Researcher: The target is an anti-anti-sigma factor from a Rhodospirillaceae bacterium, possibly just one domain of it. Its sequence is: MEYNTSKIADGLEVDLIGRLTFDEHTVCRQLIRELTEDDSNNKIINLSNLEFIDSAGLGLLLRIQDACSKAGQTLSLRVLSDGQVQKMLQVARFDQLVPYV

The starting binder is a nanobody, numbered sequentially along its chain: QVQLVESGGGLVQAGGSLRLSCAVSGRSSALQTMGWFRQAPGKEREFVAGINLDDGITYVADSAKGRFTISRDNAKNSVYLQMDSLKPEDTALYYCAADYLPFGPGGYRASEWDYWGQGTQVTVSS

This is the structural model for those sequences.
């Protein structure tokens, strides 16, 4: 998995690219460091370019949210209305766990 | 930035005890795991002990089991390594380490930890 970051008003948006699975621990550590060391309060993970996510990947999203929350930051997801990633999030009722924008 | 500063190292006779401290500062609230590694001359860093900061569950390497205890003090934002029944083989540079993810299957490897202190020397004389 790769990611790109961009500044937004009082925030940082991260665009995830590829697959978010069990194998992505190293990339997730880098992401948590970047998000929590950035002073802005508003953090968005954009899933629009993510091709695949599994249950381990959902767990990693929850860890990123927990890290942001402990740093006093608000994490939200940008989710497409269709596709494998949207359907996986829907089955897990992930909107009850992490706010969507 | 997260900063880790070790203290409490020194020279001790075999059978003696030392207590290492790791003070955590900076943007440390997102940390999930802290631990201790050690490195003897000519060897790789090896895991000694780890603690999950949320639930307090600890992990101790077989070489240190029953002799070393890891603990934390949230009020002082510090993690400790109590080392009892010290042996000359325990002589090493001891590093505090921290990570954003819970201790998992790879946690015994130094490459799975993001933040490191500068180390404190422990020397055990025979």
């Amino acid at each position: 998995m790769e990611y790109n970051t961009s500044k937004i008003a009082d925030g940082l948006e991260v665009d995830l690219i590829g697959r978010l699975t069990f194998d992505e621990h190293t990339v997730c550590r880098q992401l948590i460091r970047e998000l929590t060391e950035d002073d802005s309060n508003n953090k968005i993970i954009n899933l629009s370019n993510l091709e695949f996510i599994d249950s381990a990947g959902l767990g990693l999203l929850l860890r990123i949210q927990d890290a942001c929350s402990k740093a006093g930051q608000t994490l939200s997801l940008r989710v497409l209305s269709d596709g494998q990633v949207q359907k996986m999030l829907q089955v897990a009722r992930f909107d009850q766990l992490v706010p969507y924008v | 930035q997260v900063q880790l500063v070790e203290s409490g190292g020194g020279l001790v006779q075999a059978g003696g005890s030392l207590r290492l401290s790791c003070a955590v500062s900076g943007r440390s609230s997102a940390l999930q795991t802290m631990g201790w590694f050690r490195q003897a001359p000519g060897k790789e860093r090896e895991f000694v002990a780890g603690i999950n900061l949320d639930d307090g569950i600890t992990y101790v390497a077989d070489s240190a089991k029953g002799r070393f205890t890891i603990s934390r003090d949230n009020a002082k934002n510090s993690v400790y390594l109590q080392m009892d029944s010290l042996k000359p083989e325990d002589t090493a540079l001891y590093y505090c380490a921290a990570d954003y993810l819970p201790f998992g299957p790879g946690g015994y490897r130094a490459s799975e930890w993001d933040y490191w202190g500068q180390g404190t020397q422990v020397t055990v004389s025979s």

What is the site like?

Modeller: It is mostly helical and highly charged. The target presents basic R29, R33, R63 and K70, acidic E37, D39 and D66, and some hydrophobic surface at I32 and A67. All structures and binding effects here are computed estimates, untested by experiment.

Researcher: Each step makes swaps in the current lead, the best binder so far, and is compared with it. Is D114G worth synthesizing for tighter binding?

Modeller: No, it probably binds far worse. D114, in CDR3, rests against target R29 and forms a salt bridge with target R33. With glycine, no reliable complex emerges. Removing the side chain presumably sacrifices contact and may loosen the loop.

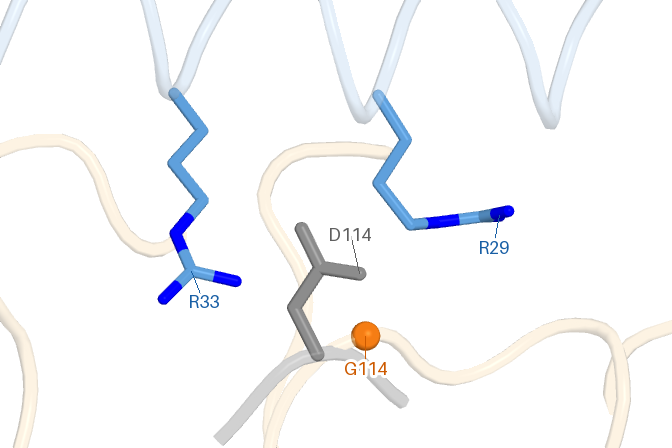
D114G beside target R29 and R33, with the old side chain gray, the new orange and target residues blue. The close-ups each come from a single predicted structure, whose polar contacts are dashed; the text counts only contacts that most of the models share.

Researcher: Does R27Y weaken or strengthen the grip?

Modeller: It weakens it greatly, by prediction. R27, in CDR1, lies against target E37 and pairs with target D39. The tyrosine variant has no dependable placement, plausibly because a neutral ring cannot complement this acidic patch.

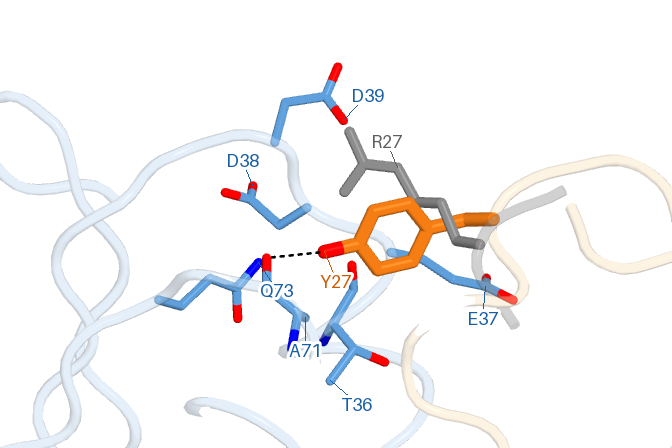
R27Y near target E37, D38 and D39.

Researcher: Is Y100R expected to increase affinity?

Modeller: No, a large decrease is expected. Y100, in CDR3, covers target I32 and R33, and with arginine the binding mode becomes uncertain. A ring suits those greasy side-chain carbons, whereas a positive charge may repel the target's arginines.

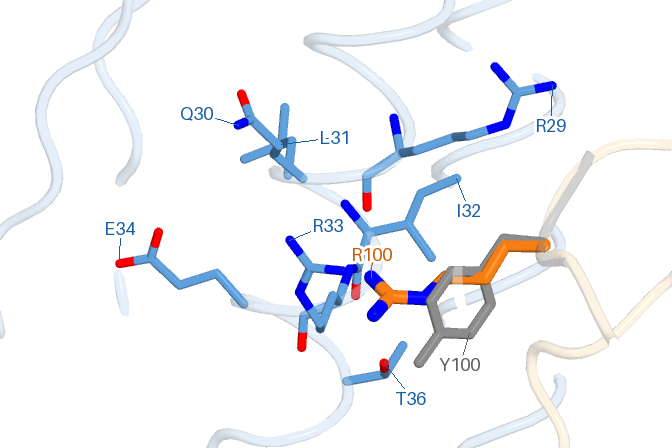
Y100R laid onto the earlier pose, near target R29, I32 and R33.

Researcher: Do R27K and S29I together leave binding unchanged?

Modeller: No, predicted binding falls sharply. In the lead, R27 pairs with target D39, and its CDR1 neighbor S29 hydrogen bonds to the backbone of target K70. The variant cannot be placed reliably. Lysine keeps the charge with less reach, and isoleucine adds bulk without a hydroxyl, but their effects cannot be separated.

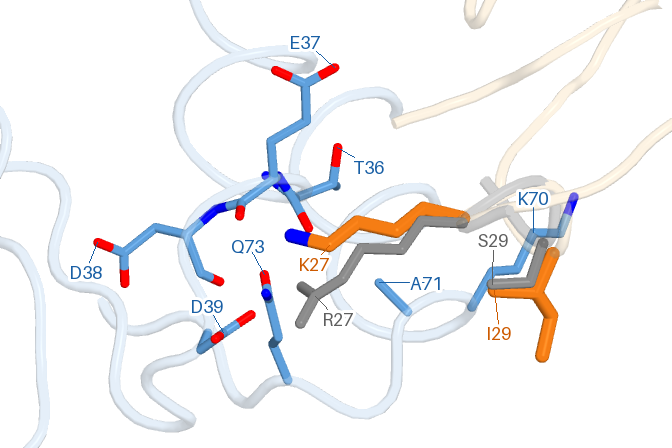
R27K and S29I laid onto the earlier pose, near target E37, D39 and K70.

Researcher: Any binding benefit from Y115H?

Modeller: No predicted benefit, and no harm. Y115, in CDR3, leans on target R33 and hydrogen bonds to target E37. Histidine only grazes R33, which suggests those contacts are dispensable. The lead keeps tyrosine.

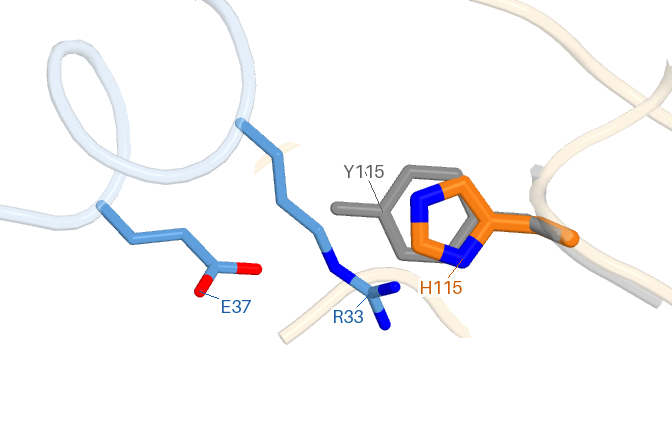
Y115H beside target R33 and E37.

Researcher: Is S29R worth making?

Modeller: No, it is predicted to bind much worse. The binder's serine bonds to the backbone of target K70, while arginine leaves the complex unresolved. It may be too large here, and it brings positive charge toward a lysine.

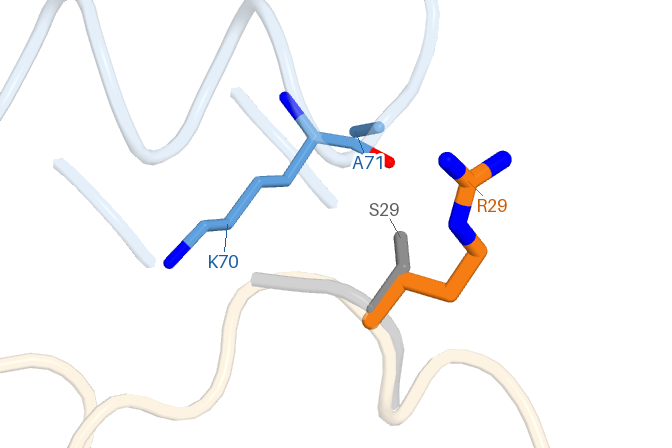
S29R beside target K70 and A71.

Researcher: Does L101F loosen or tighten the hold?

Modeller: Neither, the modelled hold is essentially unchanged. L101, in CDR3, touches target H25 and R29. Phenylalanine also reaches target C28, I32, L60 and R63, but binder D114 loses its contact with target R29. More contact need not mean a better design, and leucine stays.

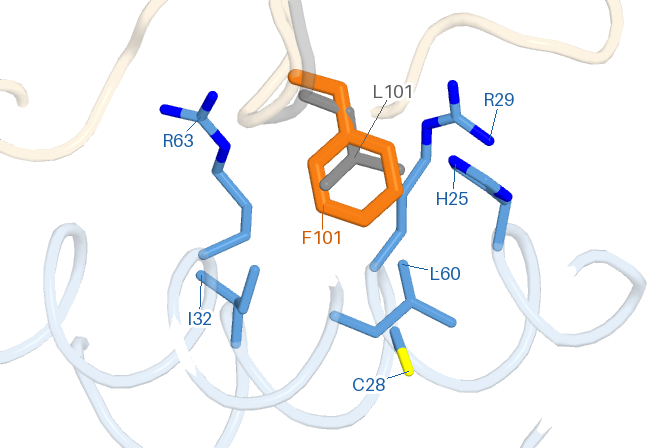
L101F among target H25, C28, R29, I32, L60 and R63.

Researcher: Should D114R raise affinity?

Modeller: No, a steep drop is expected. The aspartate sits by target R29 and R33, and reversing its charge yields no convincing complex. Repulsion from those arginines is a likely cause.

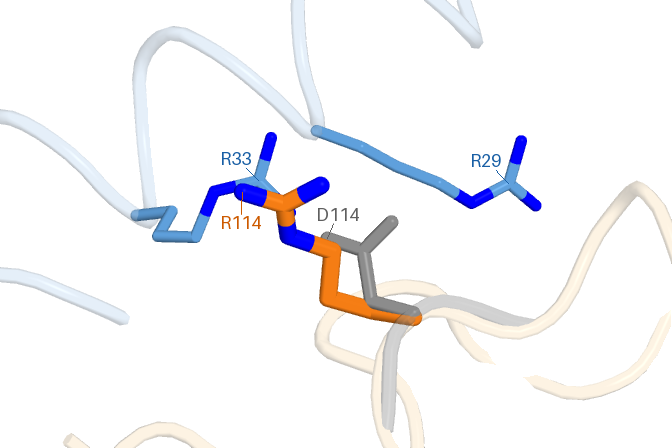
D114R laid onto the earlier pose, beside target R29 and R33.

Researcher: Does binding stay the same with S29A plus S111E?

Modeller: No, predicted binding goes up, and both swaps enter the current lead. Binder position 29 trades its hydrogen bond for nonpolar contact with target K70. Position 111, in CDR3, makes no lasting target contact before or after. Alanine may fit neatly, or glutamate may favor the basic surface from afar, but neither can be credited alone.

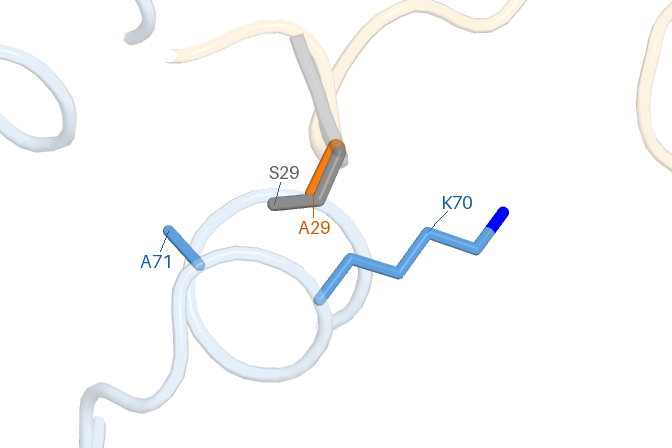
S29A beside target K70 and A71.

Researcher: Any gain from D54L?

Modeller: None, it is a predicted liability. D54, in CDR2, forms a salt bridge with target K70, though it lies near the like-charged target D66. Leucine holds no stable contact, and the binder docks differently. The attraction seems to outweigh the repulsion.

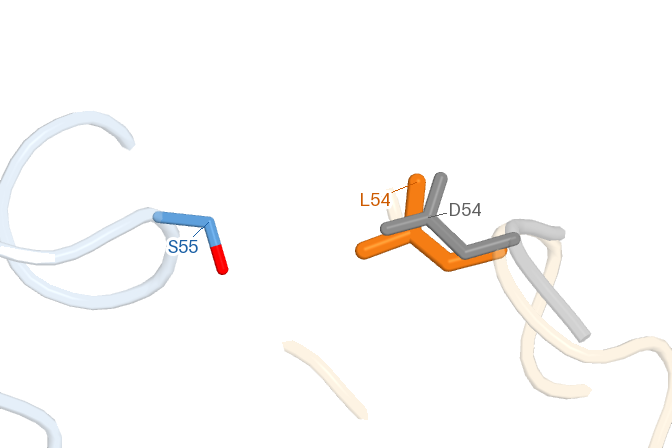
D54L with the old binder laid onto the new pose, near target S55.

Researcher: Would Y100N be worth synthesizing?

Modeller: No, it probably binds far worse. Replacing the ring over target I32 and R33 with a small amide leaves no trustworthy pose. Asparagine is neutral, so the loss of aromatic surface may explain this result and part of arginine's.

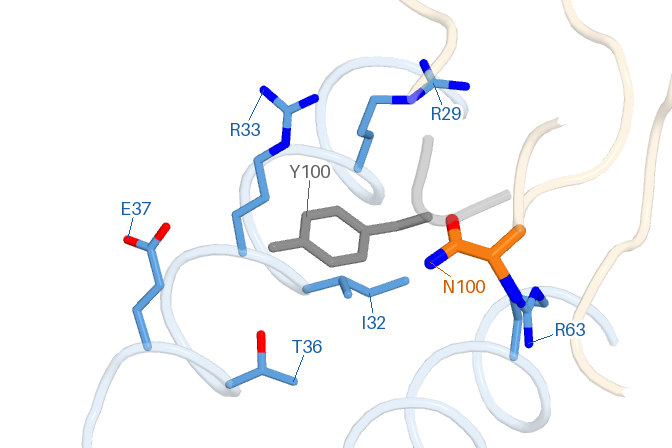
Y100N near target R29, I32 and R33.

Researcher: Do A29Y and D54L together weaken or strengthen the grip?

Modeller: They weaken it in the prediction. Binder A29 and D54 both meet target K70 in the lead. The variant binds in another orientation, with tyrosine against target L97 and leucine making no persistent contact. D54L alone also shifts the pose and fares worse, so tyrosine's share is unclear.

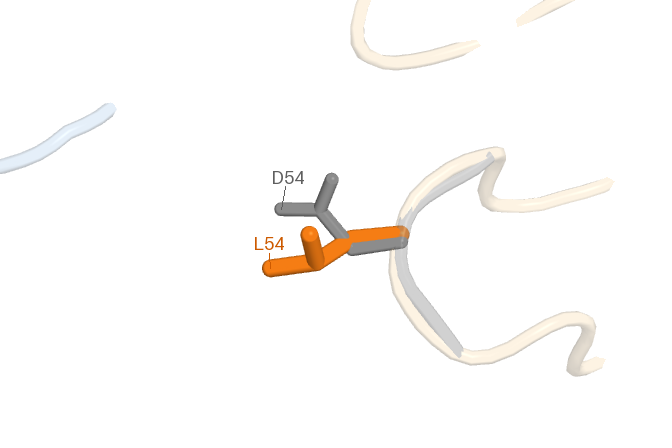
D54L in the A29Y, D54L variant, with the old binder laid onto the new pose and no target residue close enough to draw.

Researcher: Is A29L expected to improve affinity?

Modeller: No, a large decline is expected. Alanine nestles against target K70, whereas the leucine variant finds no credible placement. Since leucine is uncharged, size looks like the problem.

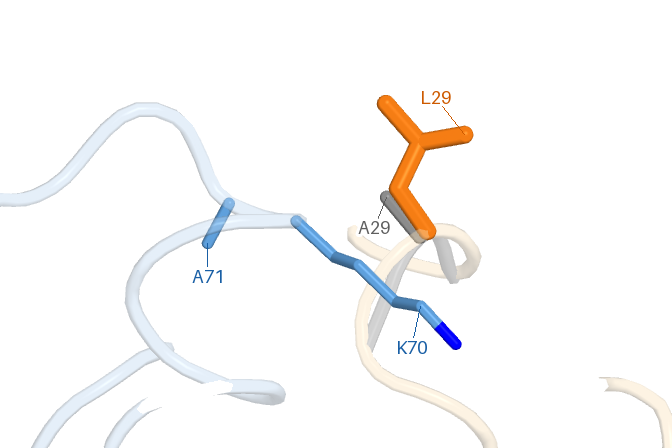
A29L beside target K70 and A71.

Researcher: Does N52D leave binding as it is?

Modeller: No, predicted binding rises, and the swap joins the current lead. Neither side chain at this CDR2 position keeps in touch with the target, so contacts do not explain the gain. Longer-range electrostatics is one possibility.

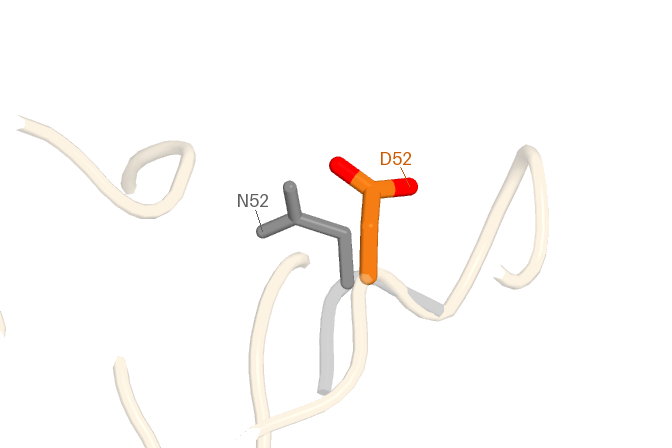
N52D, with no target residue close enough to draw.

Researcher: Any benefit from A29V?

Modeller: None, it is predicted to hurt. Alanine now just brushes target K70, while valine contacts target A71. Even modest extra bulk appears unwelcome.

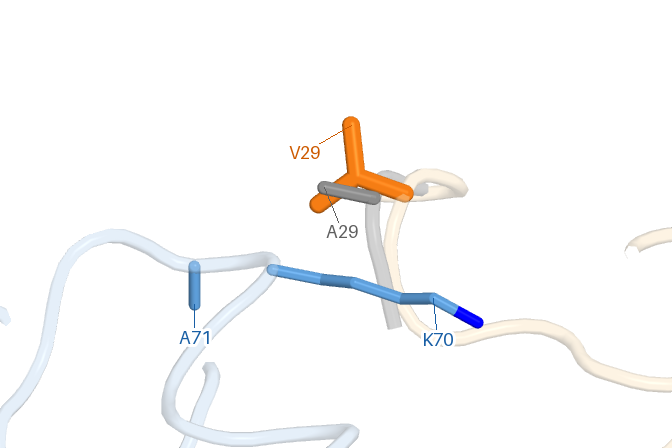
A29V beside target K70 and A71.

Researcher: Is D114M worth making for tighter binding?

Modeller: Yes, an improvement is predicted, and the current lead takes it up. By now D114 touches target R29 but no longer shows its salt bridge to target R33. Methionine lies along target R29, Q30 and R33, and binder E112 gains a hydrogen bond to target H25. A long, neutral chain seems to suit their side-chain carbons, offering surface that glycine lacks without arginine's charge.

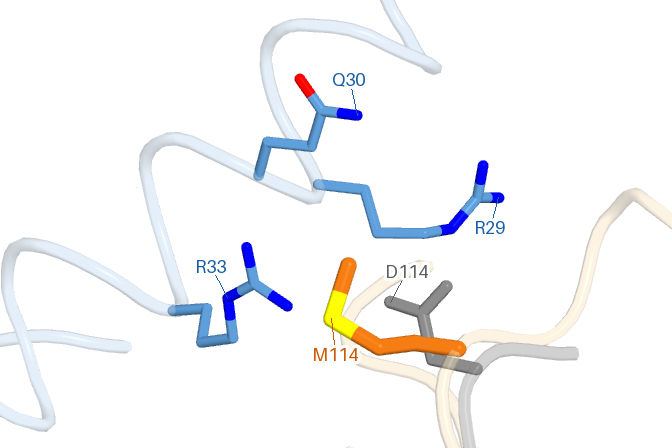
D114M beside target R29, Q30 and R33.

Researcher: Does D99S loosen or tighten the hold?

Modeller: It loosens the modelled hold greatly. D99, in CDR3, presses against target R29 and forms a salt bridge with it. Serine hardly reaches that arginine, and binder M114 loses contact with target Q30. The charge pair may steady the surrounding interface.

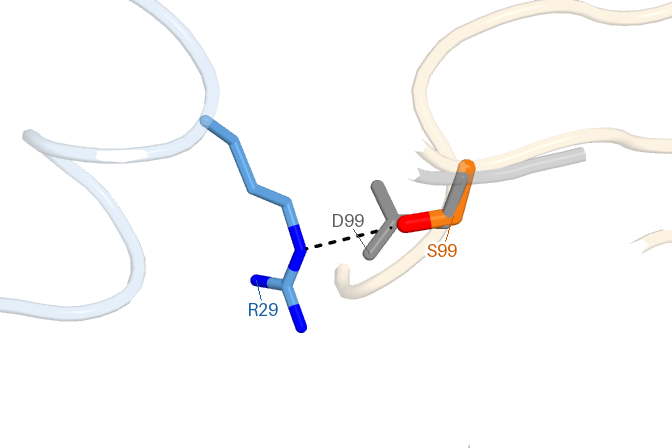
D99S beside target R29.

Researcher: Is D54L expected to increase affinity in the current lead?

Modeller: No, a large decrease is expected. Leucine again gives up the salt bridge to target K70 and gains no regular contact. Relief from target D66 apparently does not compensate.

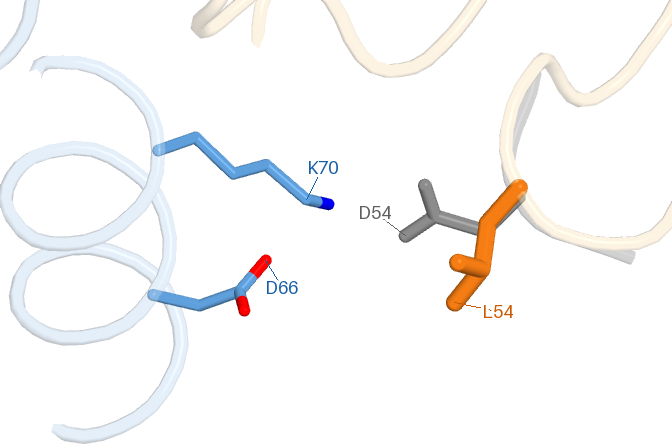
D54L near target D66 and K70.

Researcher: Does D99N leave binding unchanged?

Modeller: No, predicted binding drops steeply. Aspartate pairs with target R29, while the asparagine variant has no well-defined pose. The two side chains are similar in shape, so this result, like serine's, points to the negative charge.

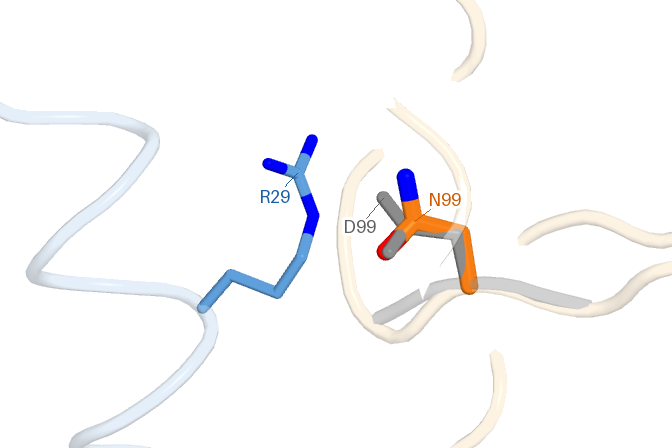
D99N laid onto the earlier pose, beside target R29.

Researcher: Which design comes out best overall?

Modeller: The one carrying S29A, N52D, S111E and D114M. It is predicted to bind far better than the start, with a confidently modelled interface. Its sequence is: QVQLVESGGGLVQAGGSLRLSCAVSGRSAALQTMGWFRQAPGKEREFVAGIDLDDGITYVADSAKGRFTISRDNAKNSVYLQMDSLKPEDTALYYCAADYLPFGPGGYRAEEWMYWGQGTQVTVSS

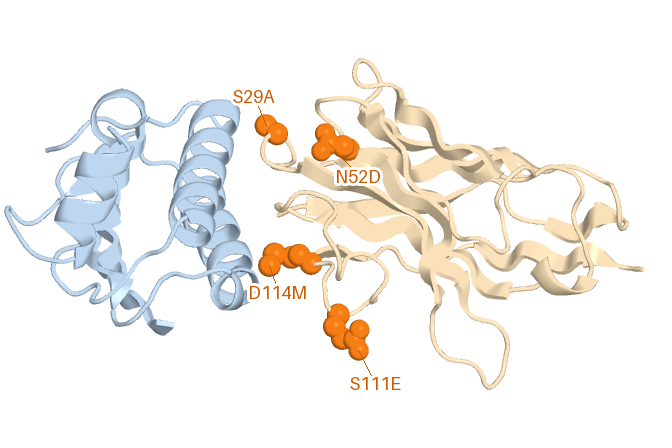
The whole final complex, with the target pale blue, the binder pale orange and the side chains that differ from the start as orange spheres.

Researcher: What does this target want from a binder?

Modeller: The predictions favor complementary charges alongside well-placed nonpolar surface. In CDR3, they favor acidic D99 against target R29, aromatic Y100 over target I32 and R33, and long, neutral M114 along target R29, Q30 and R33. Binder E112 also pairs with target R29, though it is never varied. In the other loops, they favor R27 facing target E37 and D39, acidic D54 facing target K70, and a small residue at binder position 29.

The best design also has acids at binder positions 52 and 111, without steady target contact, and only the first is assessed alone. Phenylalanine at 101 and histidine at 115 are tolerated without predicted gain. The models argue against bulk at binder position 29, arginine or asparagine at 100, arginine or glycine at 114, and removing the charge at 27, 54 or 99.